# Mutating a minibinder against a MarR family regulator

A proline sits where a strand gives way to a helix in the target, a MarR family winged helix-turn-helix transcriptional regulator from Eubacteriales. Its ring offers a small nonpolar surface, and the alanines and glycine beyond it leave the helix backbone accessible.

Target sequence: MEQRESLLLWNLKKVNLELESVINGLLEDLGLTASQGAVLIYVLQNQETAICSAEIHRNFGIARPTVSNLLKKLRQKGYIQFENCPHDDRQKMILATPKGAGVKAALDIRIKSMEQELLRDVTDEEEKKMFECFNKLEQNLRTYKIGRK

Starting binder, 92 residues: SSMEEILEAFLQQSRDYASVLLRRYGPYGIVTAEELRRDYERAKAELEKAYREARSPEELERRLSELNLRSFEELEARAQRRAAEYRRRRGR

Predicted complex (target, then binder):
Amino acid sequence: MEQRESLLLWNLKKVNLELESVINGLLEDLGLTASQGAVLIYVLQNQETAICSAEIHRNFGIARPTVSNLLKKLRQKGYIQFENCPHDDRQKMILATPKGAGVKAALDIRIKSMEQELLRDVTDEEEKKMFECFNKLEQNLRTYKIGRK
Amino acid sequence: SSMEEILEAFLQQSRDYASVLLRRYGPYGIVTAEELRRDYERAKAELEKAYREARSPEELERRLSELNLRSFEELEARAQRRAAEYRRRRGR
Repeated sequence: MEQRESLLLWNLKKVNLELESVINGLLEDLGLTASQGAVLIYVLQNQETAICSAEIHRNFGIARPTVSNLLKKLRQKGYIQFENCPHDDRQKMILATPKGAGVKAALDIRIKSMEQELLRDVTDEEEKKMFECFNKLEQNLRTYKIGRK
Repeated sequence: SSMEEILEAFLQQSRDYASVLLRRYGPYGIVTAEELRRDYERAKAELEKAYREARSPEELERRLSELNLRSFEELEARAQRRAAEYRRRRGR
């Protein structure tokens, strides 16, 4: 009988925290935290459509006050601007500024380079299986949340 | 190479920004695809010059970031001035 010595969920949390710390360091000279960078990239990837604050909350699975604080910080730093959201005056449409658009390539390069280092000695097959497992874990978490409502 | 990949990322960034401006302002006649294409070719020449001159990936990234930021600010300012004219002519 094989016995687990630690819970997988603690290893997942540890890896995520270490990754966030590394990314914070990579983005420091841009004045961005890992979370701020992730939101900015999302905005930049979706600039061809109107993005309202509710979409960021739903897409990232982040609490609404956390999303509001991240957007406030990005606006204060000049990376995004707000406009009135069409058909819902309680929401803001979120647009990247020229400063925000101007850092996308640097963000993409740094994150890609870090990911290549993260995946050193990880085979293509192992990476494929990790994606498959993460998809299952994500679905299981989504189902668990629905069952609790 | 790392340097070549960096240049390509910033060239793509410039093309992507032109597409954003065209989508946002093009329907109103504030910018045109032909105008933005000329702007891109000018920006591309500057990016390629920095590529030939830079001595490290870090220097290249910094220089290309500065060039694209300046270019995007100029394009946005021009578009915003024209958008203000457009709104004024429509009685606002």

The binder starts with helix 3 against that proline, target P98, and helix 1 along target A101 to I109. Every structure here is modelled, and every verdict on binding is a prediction drawn from that model, not a measurement. Each variant mutates the parent sequence, the best binder so far.

## Variant 1: I6G, E76N

Binder I6 in helix 1 rests against target I109, and binder E76 in helix 3 against target P98. The variant comes out behind in the prediction. N76 keeps the proline contact, but G6 hardly reaches I109. Glycine removes a nonpolar side chain and tends to loosen helices, either of which could contribute.

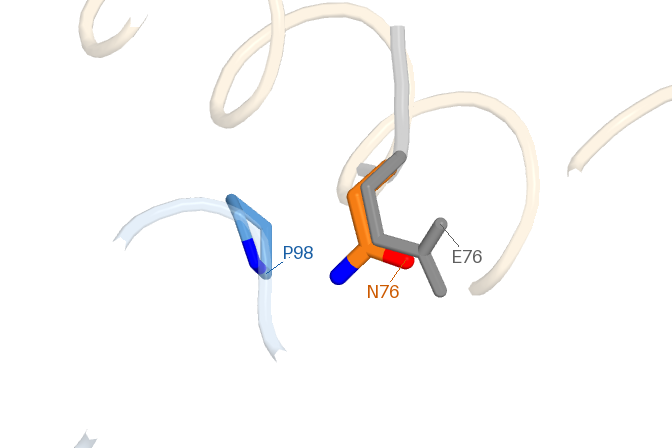
E76N beside target P98, with the old side chain gray, the new one orange and target residues blue. These views use one predicted model apiece and draw its polar contacts as dashes; some don't hold up in repeat predictions, and the text doesn't count them.

## Variant 2: L69Q, E76Y

In helix 3, L69 touches target K99 and E76 touches target P98. This pair comes out ahead in the prediction and becomes the parent sequence. Q69 lies against target G102, while Y76 keeps the proline contact and hydrogen-bonds to target Q81. Tyrosine plausibly suits a nonpolar spot with a polar rim, though neither mutation is tested alone.

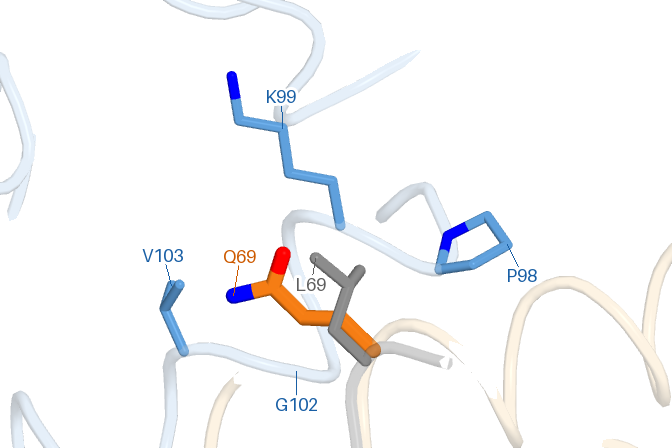
L69Q among target P98, K99, G102 and V103.

## Variant 3: F10R, Y76F

Binder F10 covers target A105, A106 and I109; binder Y76 spans target Q81 and P98. The prediction puts this variant far behind. In a shifted pose, R10 only grazes target G102, and F76 touches target Q81, L95 and P98 without the hydrogen bond. Both the lost hydroxyl and a charge in place of a nonpolar ring are likely costs.

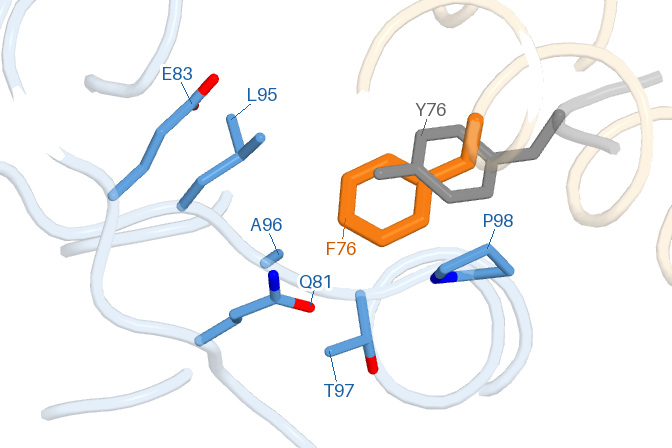
Y76F with target Q81, E83, L95 and P98.

## Variant 4: S1R, F10I, R24Y

Binder S1 has no stable partner, F10 covers target A105, A106 and I109, and R24 brushes target L95. The variant falls behind in the prediction. The binder shifts, with R1 reaching target I109 and Y24 meeting target M93 and L95, but I10 keeps only A105. Reduced coverage at position 10 may outweigh the additions.

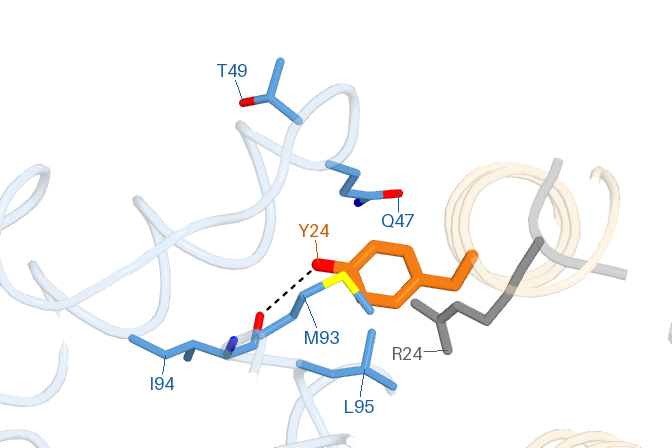
R24Y near target Q47, T49, M93 and L95.

## Variant 5: A9S, E61L, F72R

Binder A9 touches target I109, E61 touches target A106 and forms a salt bridge with target R110, and F72 lies over target P98, A101 and G102. Together the mutations come out far behind in the prediction. No reliable pose emerges, so contacts cannot explain the result, although arginine seems a poor match for that shallow nonpolar surface.

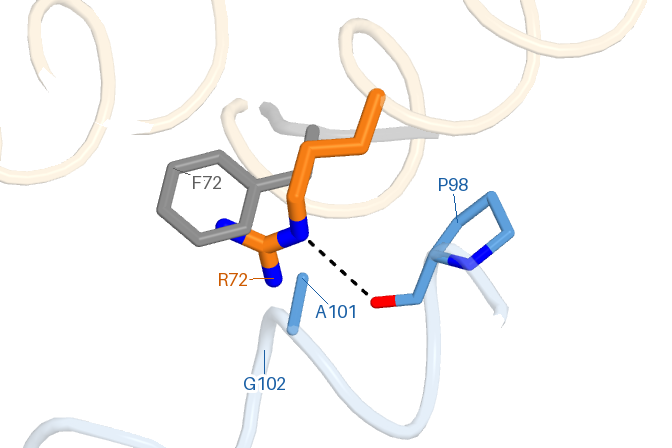
F72R with target P98, A101 and G102.

## Variant 6: R24A, F72Y

R24 in helix 1 skims target L95, and F72 in helix 3 covers target P98, A101 and G102. In the prediction this variant moves ahead, and both mutations join the parent sequence. A24 settles against target M93, while Y72 retains the old ring's partners. The pose shifts, bringing binder A9 onto target A105. A smaller residue at 24 may let helix 1 approach the target strand, but the added hydroxyl could also matter.

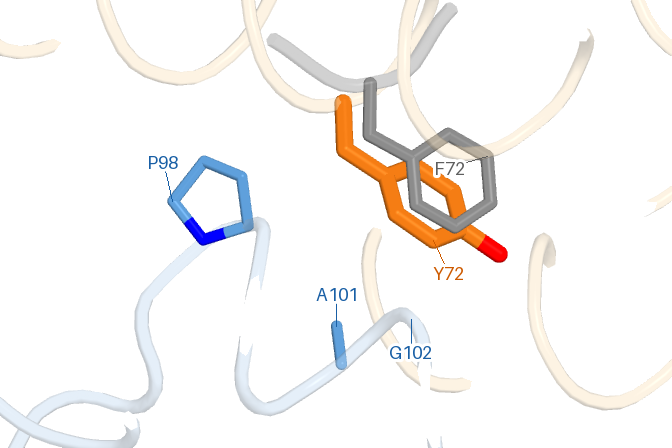
F72Y over target P98, A101 and G102.

## Variant 7: S1P, A24R

Binder S1 makes no lasting contact, and A24 sits on target M93. The pair comes out behind in the prediction, even though P1 reaches target I109 and R24 forms a salt bridge with target E83. Binder A9, Q13 and D16 lose packing along the target helix, suggesting that the long arginine disturbs how helix 1 sits.

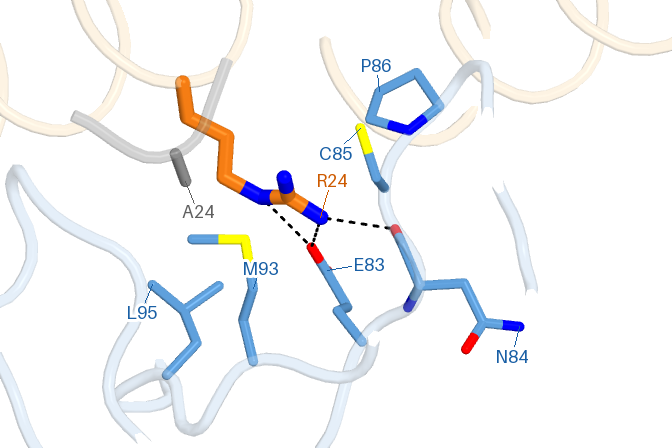
A24R near target E83, P86, M93 and L95.

## Variant 8: D16A, Y28I, R90N

Binder D16 forms a salt bridge with target K104, Y28 lies against target loop residues P86 and H87, and R90 just reaches H87. This variant lands far behind in the prediction. The pose moves, A16 only brushes target Q47 and E48, and neither I28 nor N90 holds a contact. Losing both the charge pair and the hold on the loop probably explains the drop.

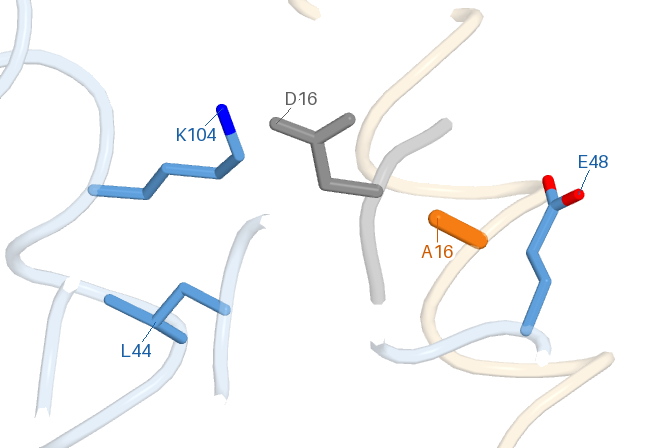
D16A with target L44, E48 and K104.

## Variant 9: Y28D, Q69L, Y72F

Binder Y28 rests on target P86 and H87, Q69 lightly touches target P98, K99 and G102, and Y72 covers target P98, A101 and G102. The prediction places the variant behind its parent. L69 meets P98 and F72 keeps the same partners, but D28 disengages. The lost loop contact is the most visible suspect, though the two reversions may contribute.

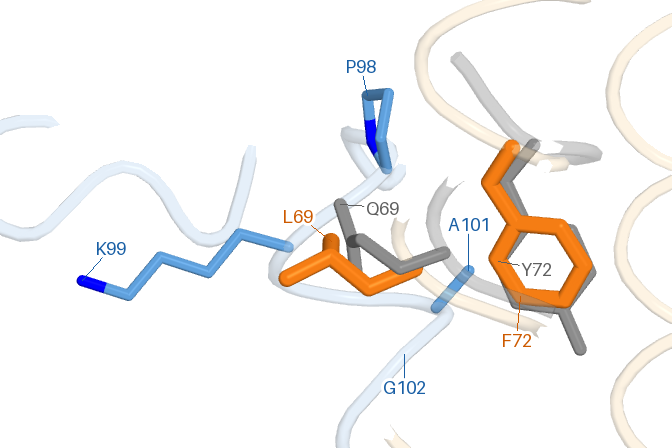
Y72F and Q69L beside target P98, K99, A101 and G102.

## Variant 10: A9T, Q13N, Y17I

Along helix 1, A9 touches target A105 and I109, and Y17 touches target T97, P98 and A101. Between them, Q13 lies along the target helix, hydrogen-bonding to its backbone at K104 and A105. The trio comes out far behind in the prediction, with no dependable pose to interpret. Threonine, asparagine and isoleucine together may distort a closely fitted helical face.

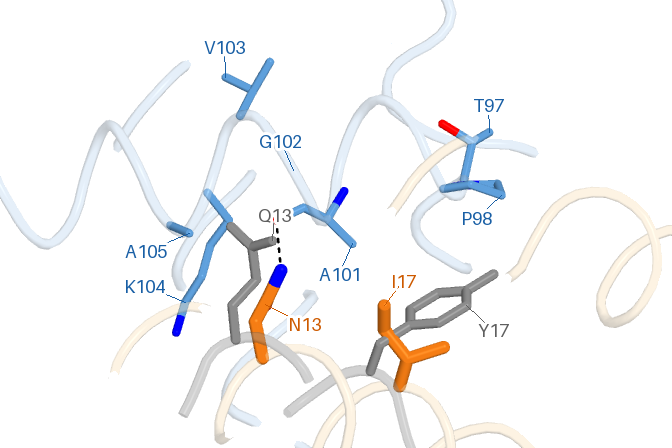
Q13N and Y17I with target T97, P98 and A101 through A105.

## Variant 11: F10W, R23Q, Y25A

Binder F10 touches target A105, R23 hydrogen-bonds to the backbone of target V43, N46 and E48, and Y25 covers target P86, M93 and L95. Here the prediction is far behind the parent sequence. The binder's placement is uncertain, leaving the cause open. Glutamine's shorter reach, the missing ring at 25 and tryptophan's bulk are all candidates.

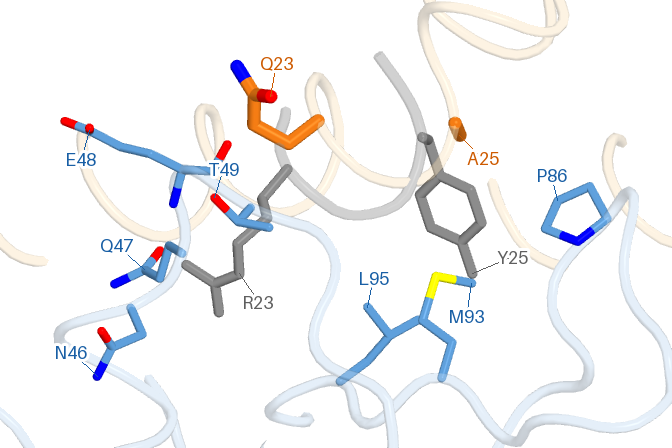
R23Q and Y25A near target N46 through T49, P86, M93 and L95.

## Variant 12: A9E, V20I

Binder A9 faces target A105 and I109, while V20 nestles against target L44 and L95. The variant ends up far behind in the prediction. E9 puts a negative charge near target D108, and I20 keeps L44 but trades L95 for target Q47. Charge repulsion is a likely cost, perhaps compounded by the larger residue at 20.

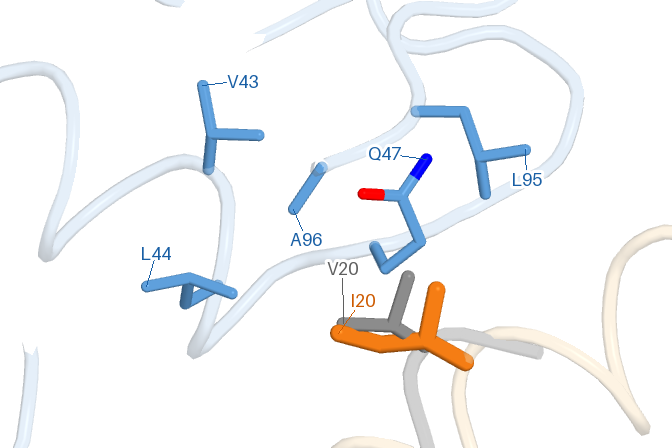
V20I among target V43, L44, Q47, L95 and A96.

## Variant 13: V20I, Y28D

In the parent sequence, V20 contacts target L44 and L95, and Y28 contacts target P86 and H87. This combination comes out far behind in the prediction. D28 stays on the loop and hydrogen-bonds to the H87 backbone, but I20 scarcely meets either partner. Both variants carrying V20I fare badly, which suggests a space sized for valine without isolating the effect.

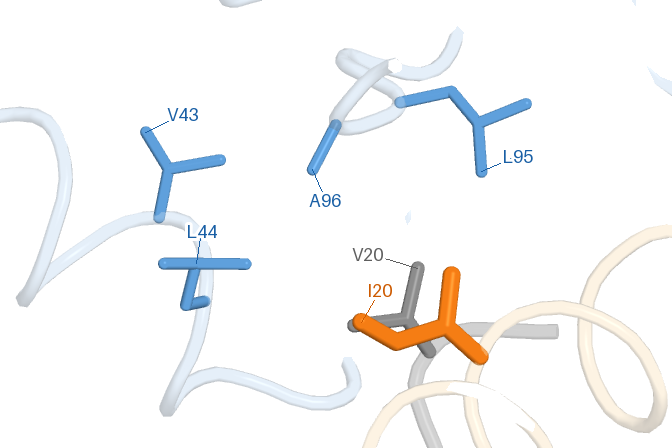
V20I beside target V43, L44, L95 and A96.

## Variant 14: Y76V, R90H

Binder Y76 leans on target P98 and now hydrogen-bonds to target E83, while R90 grazes target H87. The prediction leaves this pair far behind, without a trustworthy pose to show why. Valine has neither tyrosine's reach nor its hydroxyl, making position 76 the likelier cause.

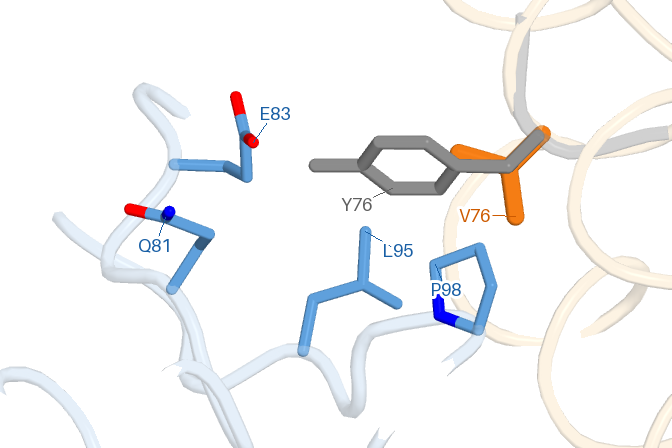
Y76V laid onto the parent's pose, with target Q81, E83, L95 and P98.

## Variant 15: Y25W, E61A, R87I

Binder Y25 covers target P86, M93 and L95, E61 hardly meets target A106, and R87 touches target P86. The variant comes out about level in the prediction, and the parent sequence stays. W25 lies over target E83, M93 and L95, I87 keeps P86, and A61 has no stable partner. Another aromatic ring seems tolerated at 25, and glutamate 61 looks dispensable in this pose.

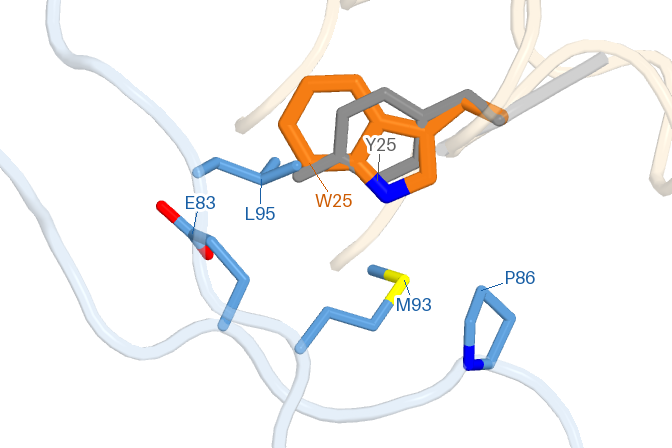
Y25W with target E83, P86, M93 and L95.

## Variant 16: S1P, Q13L, Q80K

Binder S1 has no settled contact, and Q80 hydrogen-bonds to target E83. Binder Q13 touches target A101, G102 and A105 and bonds to the backbone of target K104 and A105. The variant comes out ahead in the prediction, and all three mutations are kept. L13 rests against K104 and A105, K80 forms a salt bridge with E83, and P1 stays unengaged. Binder Y17 and Q69 gain hydrogen bonds to the backbone of target A96 and P98 respectively, while binder A9 and D16 lose packing. The new charge pair and a reseated helix 1 may share the credit.

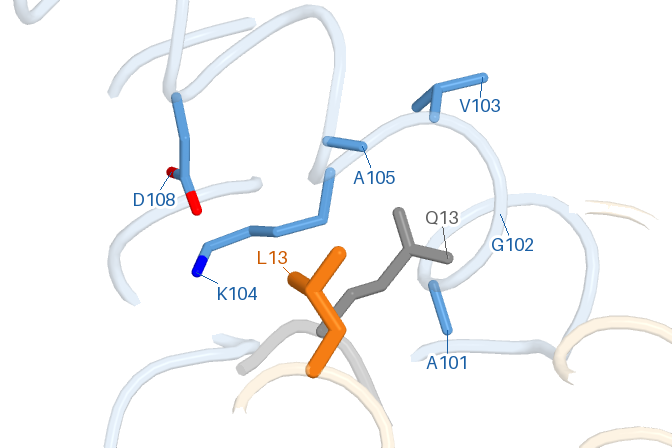
Q13L along target A101 through A105 and D108.

## The resulting design

Variant 16 is the best overall and comes out far ahead of the start in the prediction, with a confidently modelled interface. It carries S1P, Q13L, R24A, L69Q, F72Y, E76Y and Q80K.

Final sequence: PSMEEILEAFLQLSRDYASVLLRAYGPYGIVTAEELRRDYERAKAELEKAYREARSPEELERRLSELNQRSYEELYARAKRRAAEYRRRRGR

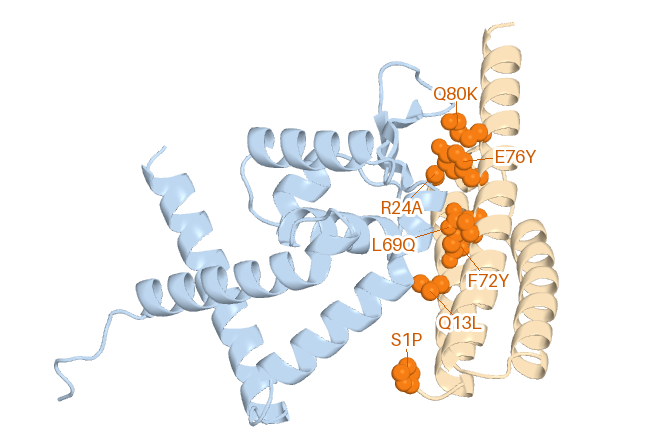
The final complex, with the target pale blue, the binder pale orange and side chains that differ from the start as orange spheres.

## What this target wants

Every variant combines mutations, so preferences at single positions remain inferences. Around target P98 and A101, the predictions favor aromatic rings at binder positions 17, 72 and 76, all tyrosines in the best design. Nearby they favor glutamine at 69 and lysine at 80, the latter opposite target E83.

Along helix 1, they favor phenylalanine at 10 and leucine at 13 against target A105, valine at 20 against target L44, and a small residue at 24 against target M93. Binder R23 supplies hydrogen bonds to the target loop around N46. Aromatic rings at binder 25 and 28 cover target M93 and L95, and target P86 and H87, respectively.

The predictions disfavor combinations that put arginine on the nonpolar patches facing binder 10 or 72, bring an acid near target D108, enlarge binder 20 or 24, or strip the rings from binder 17, 25, 28 or 76.